Researcher: How does a small helical protein grip a patch where greasy leucine and phenylalanine side chains lie among charged groups and loop backbone? That is the problem posed by this Vibrio protein of the glycerol dehydratase reactivase beta/small subunit family.

The target sequence is: MINASENSPCIYLWHTTATLLDRWLPVLHGIEEEGIPVKTSHRANYELNANASEAARLSALGVGIACDETTVVLQQKNLDQNHPLFRITNSETTSYKELKVLGHNAARLVKGLPFK

The starting minibinder is: MKKSDKKQLKQLENFIKESSESGEIEKESFLGSIRLAIALGEKDILKKLLEVFKNIGEDNPDFFKKFEKELEELLKKPNISLEDYYKAIDKAIN

Co-folded model of the target and the binder:
Amino acid sequence: MINASENSPCIYLWHTTATLLDRWLPVLHGIEEEGIPVKTSHRANYELNANASEAARLSALGVGIACDETTVVLQQKNLDQNHPLFRITNSETTSYKELKVLGHNAARLVKGLPFK
Amino acid sequence: MKKSDKKQLKQLENFIKESSESGEIEKESFLGSIRLAIALGEKDILKKLLEVFKNIGEDNPDFFKKFEKELEELLKKPNISLEDYYKAIDKAIN
């Protein structure tokens, strides 16, 4: 699918920080490698689980991601918001690969493909 | 089962098939598949995921061996929740 106007179906990634922190870029890389569009937006709401679930419900693709300074969560629209499907707290041991795999799995959740 | 759950059920079935054939599992994706199976209430899928892990997990870190034991205990329950899953993770870490 060619990226079109702002109405194109996409995964939503919402960040509570003023701009998306560079530490979360590998998540975008993973999504993009799977060929799924992603749109990032600032959201001031601090509750990540609620944000990820709302982003998933608003996404035409049914998948939402939320992050703050330290934590990224991934959710599917029909699942319990209190238990996100994936949650990674960024620490000195969290690798580029782990975050990129999260992005792959967000897209694979959309496509119905096995998690990577 | 909801229509959207049908896609995720197929996704899990394919994950089981691919993992069995390759003999390899990425740890976070396996745990995510377990959480998805629990969230969907798919106990039979959860059993199949455990069987794949057992066949591959002989080379896995000690955490996954401990978690396998805890997951086997969870499978004895009539209903499994994500709270049960997180308690099992905590036990496997300690």

Modeller: All structures and binding effects here come from prediction, not from experiment. Each step is compared with the reference, the best design so far.

Researcher: What do S33I and L40I do together in the binder's helix 2?

Modeller: The pair is predicted to be strongly deleterious. Ser33 only grazes target Phe115, and Leu40 has no lasting contact, yet the variant cannot be placed reliably. Branching near the backbone may disturb the helix, but neither mutation can be blamed alone.

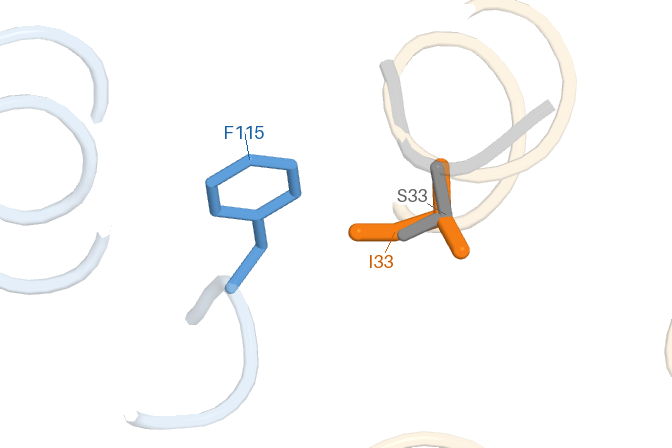
S33I overlaid on the reference pose near target Phe115, with old side chains gray, new ones orange and target residues blue. In every panel, a dashed line is a polar contact in that particular model; the text goes by what most predictions agree on, which may be fewer bonds.

Researcher: And L36I, in the same helix?

Modeller: It too is predicted to be highly deleterious. Binder Leu36 rests against target Phe115, and with isoleucine no dependable complex emerges. The two are isomers, so shape probably matters here.

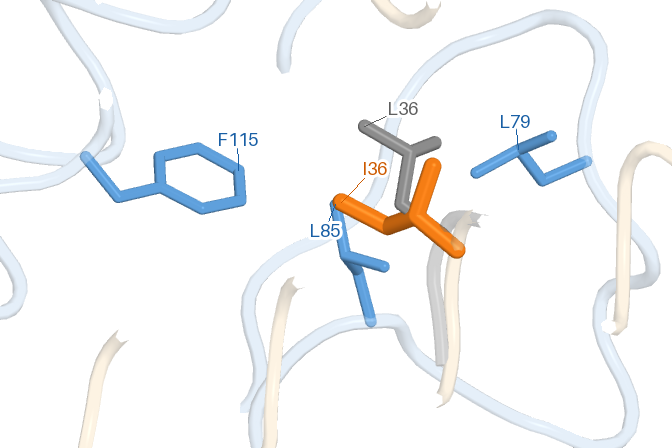
L36I overlaid on the reference pose beside target Leu79, Leu85 and Phe115.

Researcher: What about L36M?

Modeller: The prediction is again strongly deleterious, with the binding arrangement uncertain. Methionine is hydrophobic and flexible, so greasiness alone seems insufficient to replace leucine against target Phe115.

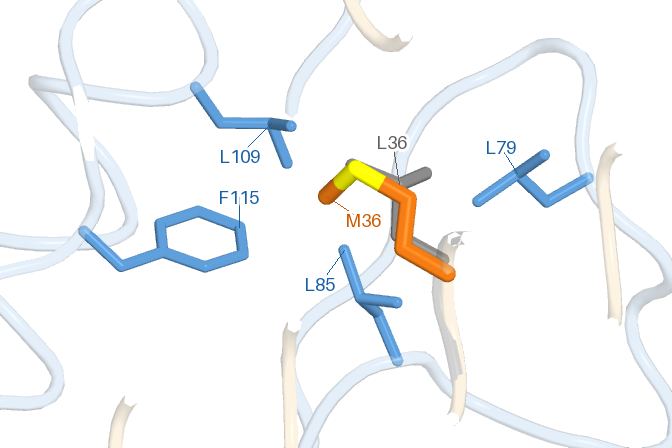
L36M overlaid on the reference pose among target Leu79, Leu85, Leu109 and Phe115.

Researcher: How does E83R fare in helix 5?

Modeller: It is predicted to be severely deleterious. Binder Glu83 lies against target His83, while the arginine variant has no trustworthy placement. A positive charge may suit that histidine less well than a carboxylate.

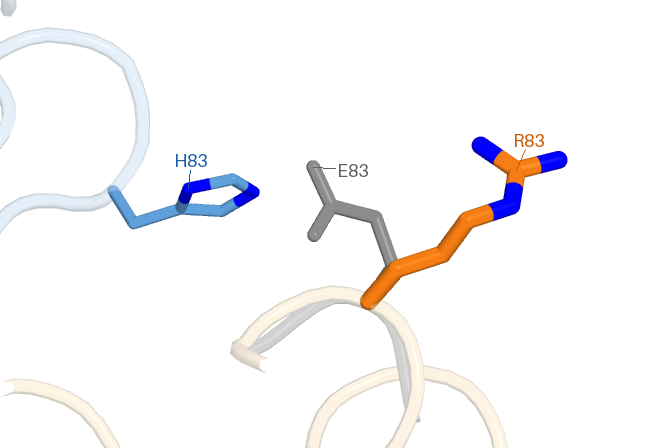
E83R overlaid on the reference pose next to target His83.

Researcher: Take G32A with R35P, in helix 2.

Modeller: Together they are predicted to be very deleterious, leaving the complex unresolved. Binder Gly32 skims target Leu85, Phe86 and Phe115, while Arg35 leans on Leu85 and hydrogen-bonds to its backbone. Proline cannot donate that bond and disrupts helices, and alanine might crowd the interface; their effects cannot be separated.

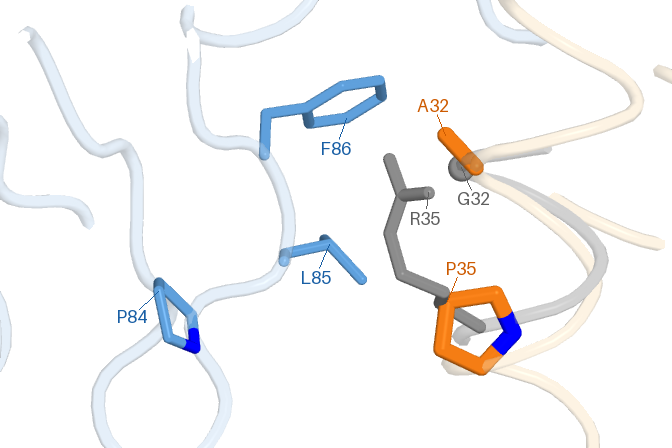
G32A and R35P overlaid on the reference pose near target Pro84, Leu85 and Phe86.

Researcher: And Q8K with F15V, in helix 1?

Modeller: A strongly deleterious effect is predicted. Binder Gln8 hydrogen-bonds to the backbone of target Leu109, and Phe15 covers Pro114 and Phe115. The variant has no credible docking, perhaps because of the added charge, the lost ring or both.

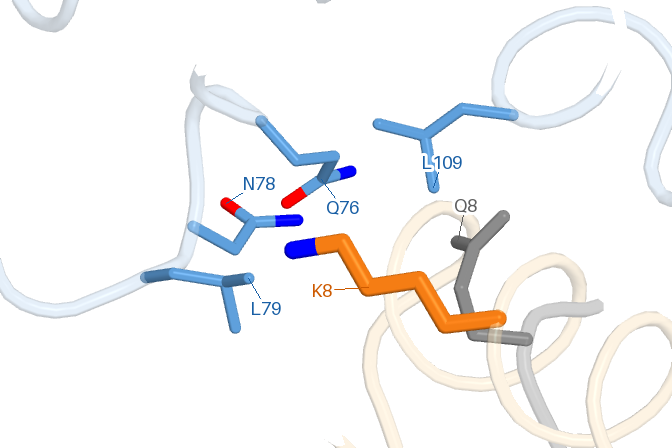
Q8K overlaid on the reference pose near target Gln76, Asn78, Leu79 and Leu109.

Researcher: What does Q11N do in that helix?

Modeller: It is predicted to be beneficial and becomes the reference. Binder Gln11 touches target Leu109, Gly112 and Leu113 and hydrogen-bonds to the Leu113 backbone. Asn11 keeps that bond, nestles against Gly112 and Phe115, and adds a main-chain hydrogen bond with Gly112, whose backbone binder Asn14 now also engages. The shorter amide may let the helix settle closer to this loop, although binder Ser4, Lys7 and Gln8 lose hydrogen bonds.

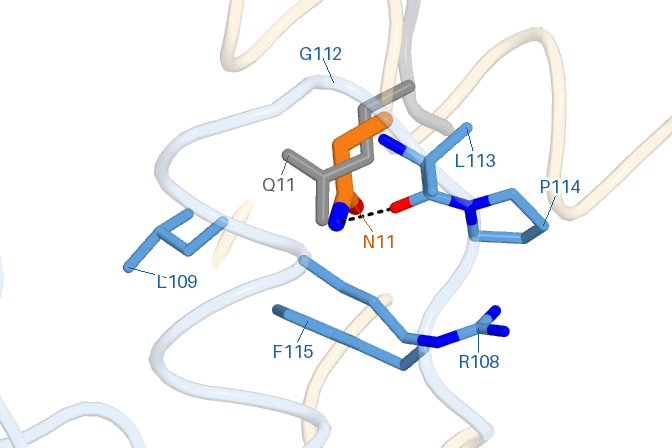
Q11N beside target Leu109, Gly112, Leu113 and Phe115.

Researcher: How about Y85F, in helix 5?

Modeller: That is predicted to be deleterious. Neither ring makes persistent contact with the target, yet binder Phe15 loses target Phe115, and binder Ser29 its hydrogen bond to Asn105. Any role for the hydroxyl is presumably indirect.

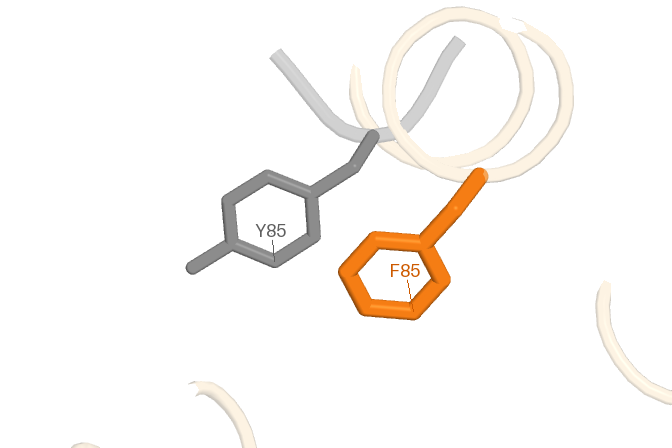
Y85F, with no target residue near enough to be drawn.

Researcher: What of E26Q, in a loop, combined with L36V?

Modeller: The combination is predicted to be strongly deleterious, with no reliable bound structure. Binder Glu26 only brushes target Lys116, while Leu36 now rests on Leu85 and Phe115. A poor fit for valine would match the other Leu36 substitutions, but the lost charge could also contribute.

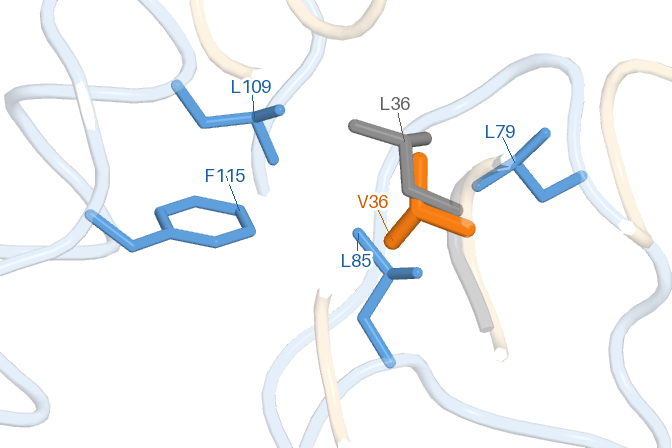
L36V overlaid on the reference pose among target Leu79, Leu85, Leu109 and Phe115.

Researcher: And E26L alone?

Modeller: Here too the predicted effect is highly deleterious, and the binder's placement doubtful. Both replacements of Glu26 remove a negative charge near target Lys116, so that attraction may count, though such slight contact explains little.

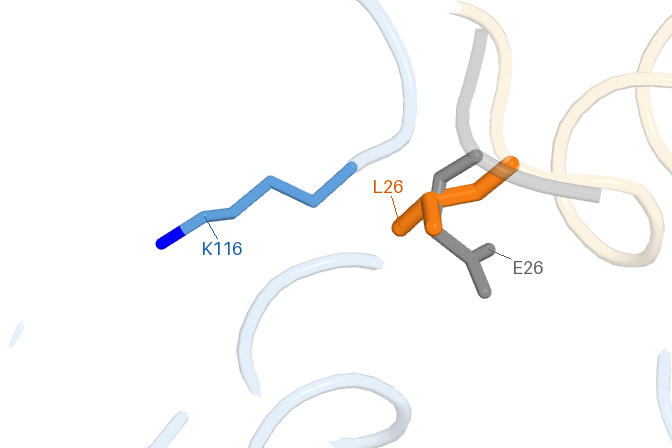
E26L near target Lys116.

Researcher: What happens with N11E?

Modeller: It is predicted to be severely deleterious. Binder Asn11 hydrogen-bonds to the backbone of target Gly112 and Leu113; glutamate gives no convincing complex. Since the similarly sized glutamine is tolerated, the likely trouble is a charged side chain that cannot donate a hydrogen bond.

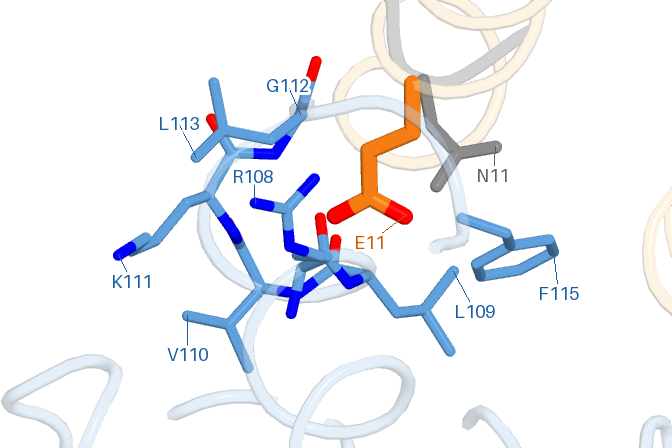
N11E overlaid on the reference pose by target Gly112, Leu113 and Phe115.

Researcher: Consider S29Q with L31Y, in helix 2.

Modeller: This pair is predicted to be beneficial, and both mutations join Asn11 in the reference. Binder Gln29 lacks serine's hydrogen bond to target Asn105, but keeps the Phe115 contact and the bond to the Lys116 backbone, and reaches Phe86. Position 31 makes no sustained target contact with either side chain. Elsewhere, binder Gln8 and Arg35 gain bonds to the backbone of target Leu61 and His83, respectively, while Asn11 loses its main-chain bond with Gly112. Glutamine's reach is a plausible cause, but the step does not isolate it.

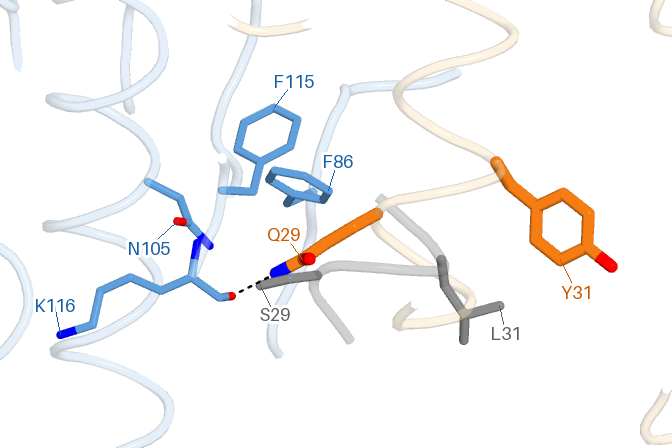
S29Q and L31Y, with target Phe86, Asn105, Phe115 and Lys116.

Researcher: What does Y86D do in helix 5?

Modeller: The prediction is strongly deleterious. Binder Tyr86 both lies against and hydrogen-bonds to target Asp80 and His83, whereas the variant cannot be docked with confidence. Aspartate removes the ring and may repel Asp80.

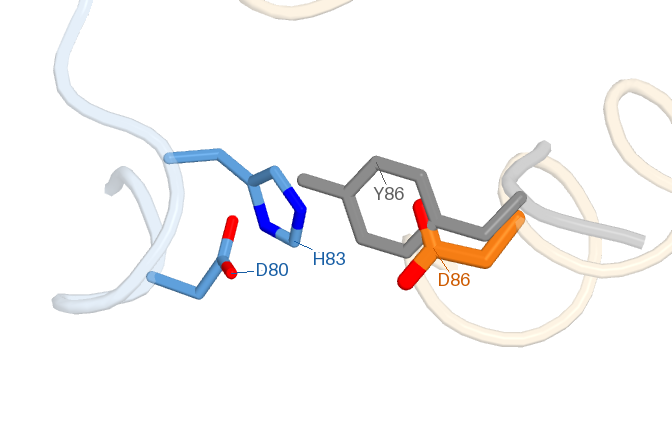
Y86D overlaid on the reference pose beside target Asp80 and His83.

Researcher: And N11Y?

Modeller: Tyrosine there is predicted to be very deleterious, with no dependable arrangement. Binder Asn11 sits among target Leu109, Gly112 and Phe115 while bonding to the Leu113 backbone, a space probably too tight for a ring.

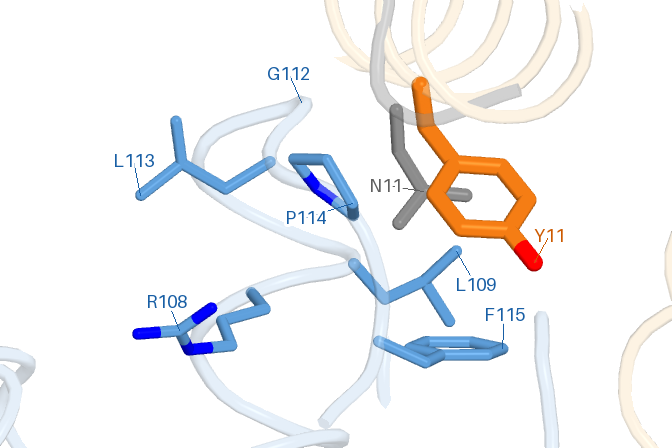
N11Y near target Leu109, Gly112, Leu113 and Phe115.

Researcher: What about N11P?

Modeller: It is likewise predicted to be highly deleterious, leaving the complex uncertain. Proline has no side-chain amide to offer the backbone of target Leu113, and may kink helix 1.

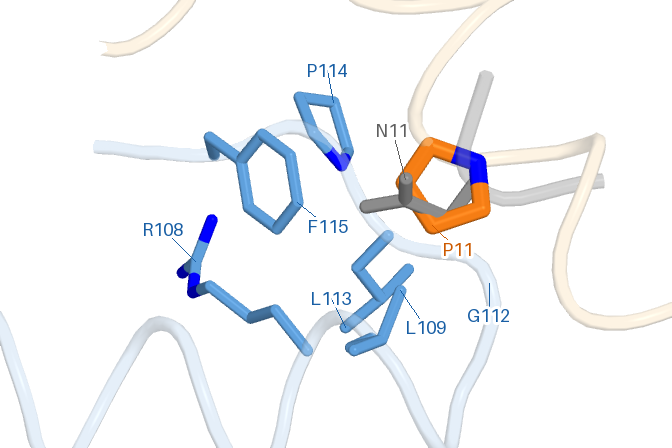
N11P by the target stretch from Gly112 to Phe115.

Researcher: How does E28S fare in helix 2?

Modeller: A large deleterious effect is predicted. Binder Glu28 hardly meets target Phe86, so contacts do not explain why the variant lacks a reliable placement. Serine's weaker helix preference is one possibility.

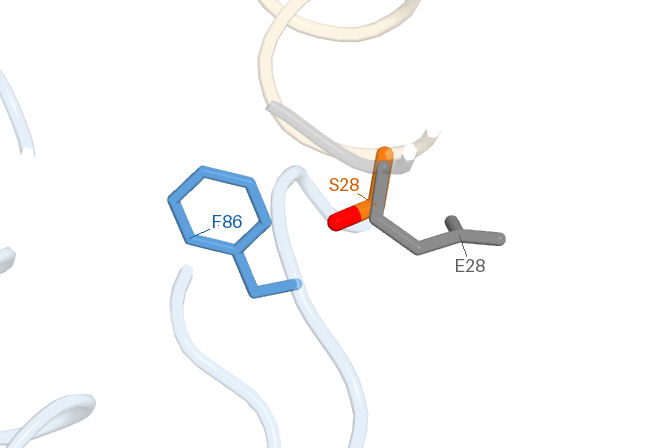
E28S overlaid on the reference pose near target Phe86.

Researcher: And Q29K?

Modeller: That is predicted to be neutral, so Gln29 stays. Lysine keeps the contacts with target Phe86 and Phe115 and the bond to the Lys116 backbone, and also leans on Lys116. Binder Lys2, meanwhile, comes near the like-charged target Lys77. Either long polar side chain seems able to serve here.

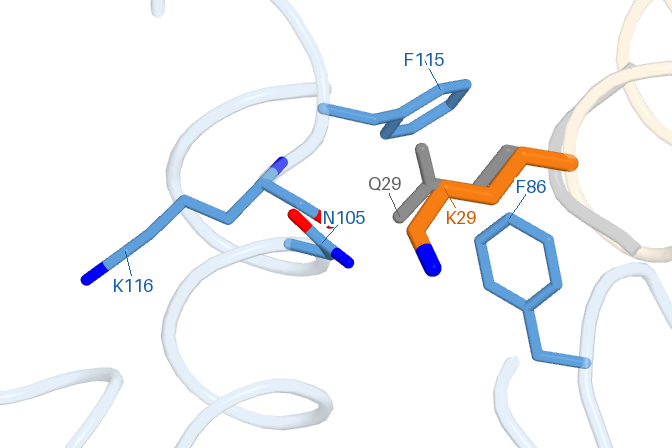
Q29K among target Phe86, Asn105, Phe115 and Lys116.

Researcher: What does Q8I do in helix 1?

Modeller: It is predicted to be beneficial and enters the reference. Binder Gln8 hydrogen-bonds to target Gln76 and the Leu61 backbone, and lies against Gln76 and Leu109. Isoleucine gives up the bonds but keeps the packing, suggesting that nonpolar surface suits this spot. Binder Lys7 also settles on target Val110 and Asn11 regains its main-chain bond with Gly112, although binder Lys2 approaches target Lys77.

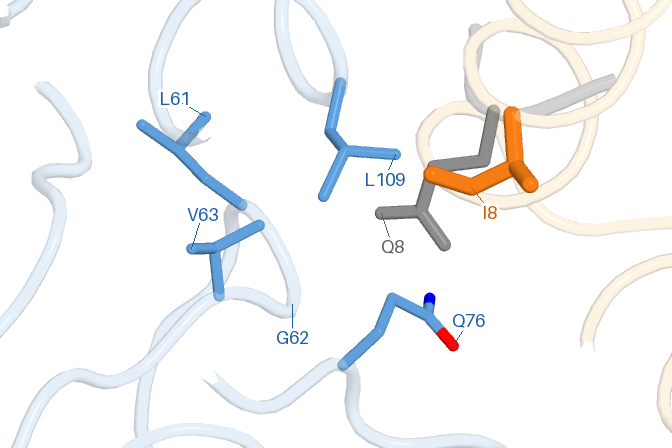
Q8I beside target Leu61, Gln76 and Leu109.

Researcher: Which design is best overall?

Modeller: The one carrying Q8I, Q11N, S29Q and L31Y. It is predicted to be far better than the start, with a confidently modelled interface.

Its sequence is: MKKSDKKILKNLENFIKESSESGEIEKEQFYGSIRLAIALGEKDILKKLLEVFKNIGEDNPDFFKKFEKELEELLKKPNISLEDYYKAIDKAIN

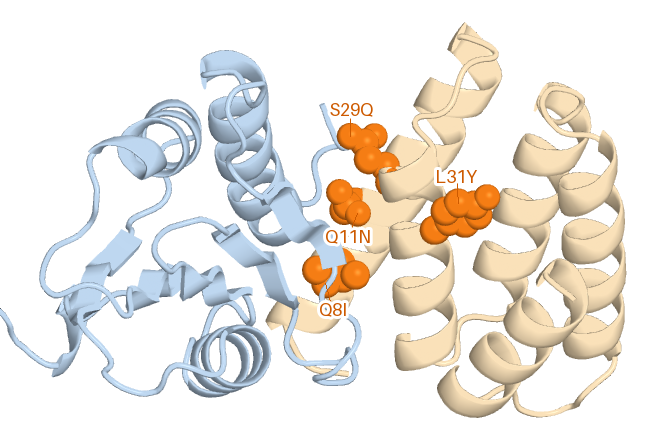
The final complex, with the target pale blue, the binder pale orange and side chains that differ from the start as orange spheres.

Researcher: So what does this target want from a binder?

Modeller: The predictions favor a close fit along the target's Gly112 to Lys116 stretch, with a short amide at binder position 11 bonding to the backbone and a long polar side chain at 29 lying across Phe86 and Phe115. They favor isoleucine at 8 against Gln76 and Leu109, leucine at 36 against Gln76, Leu79 and Leu85, and tyrosine at 86 against Asp80 and His83. Binder Phe15 on target Phe115 and Arg35 along the His83 to Leu85 backbone also carry the modelled interface, though neither is changed alone.

They disfavor an acid, an aromatic ring or proline at 11, other aliphatic shapes or methionine at 36, and aspartate at 86. They also favor keeping binder Glu26, Glu28, Glu83 and Tyr85, even though these touch the target little or not at all in the final design.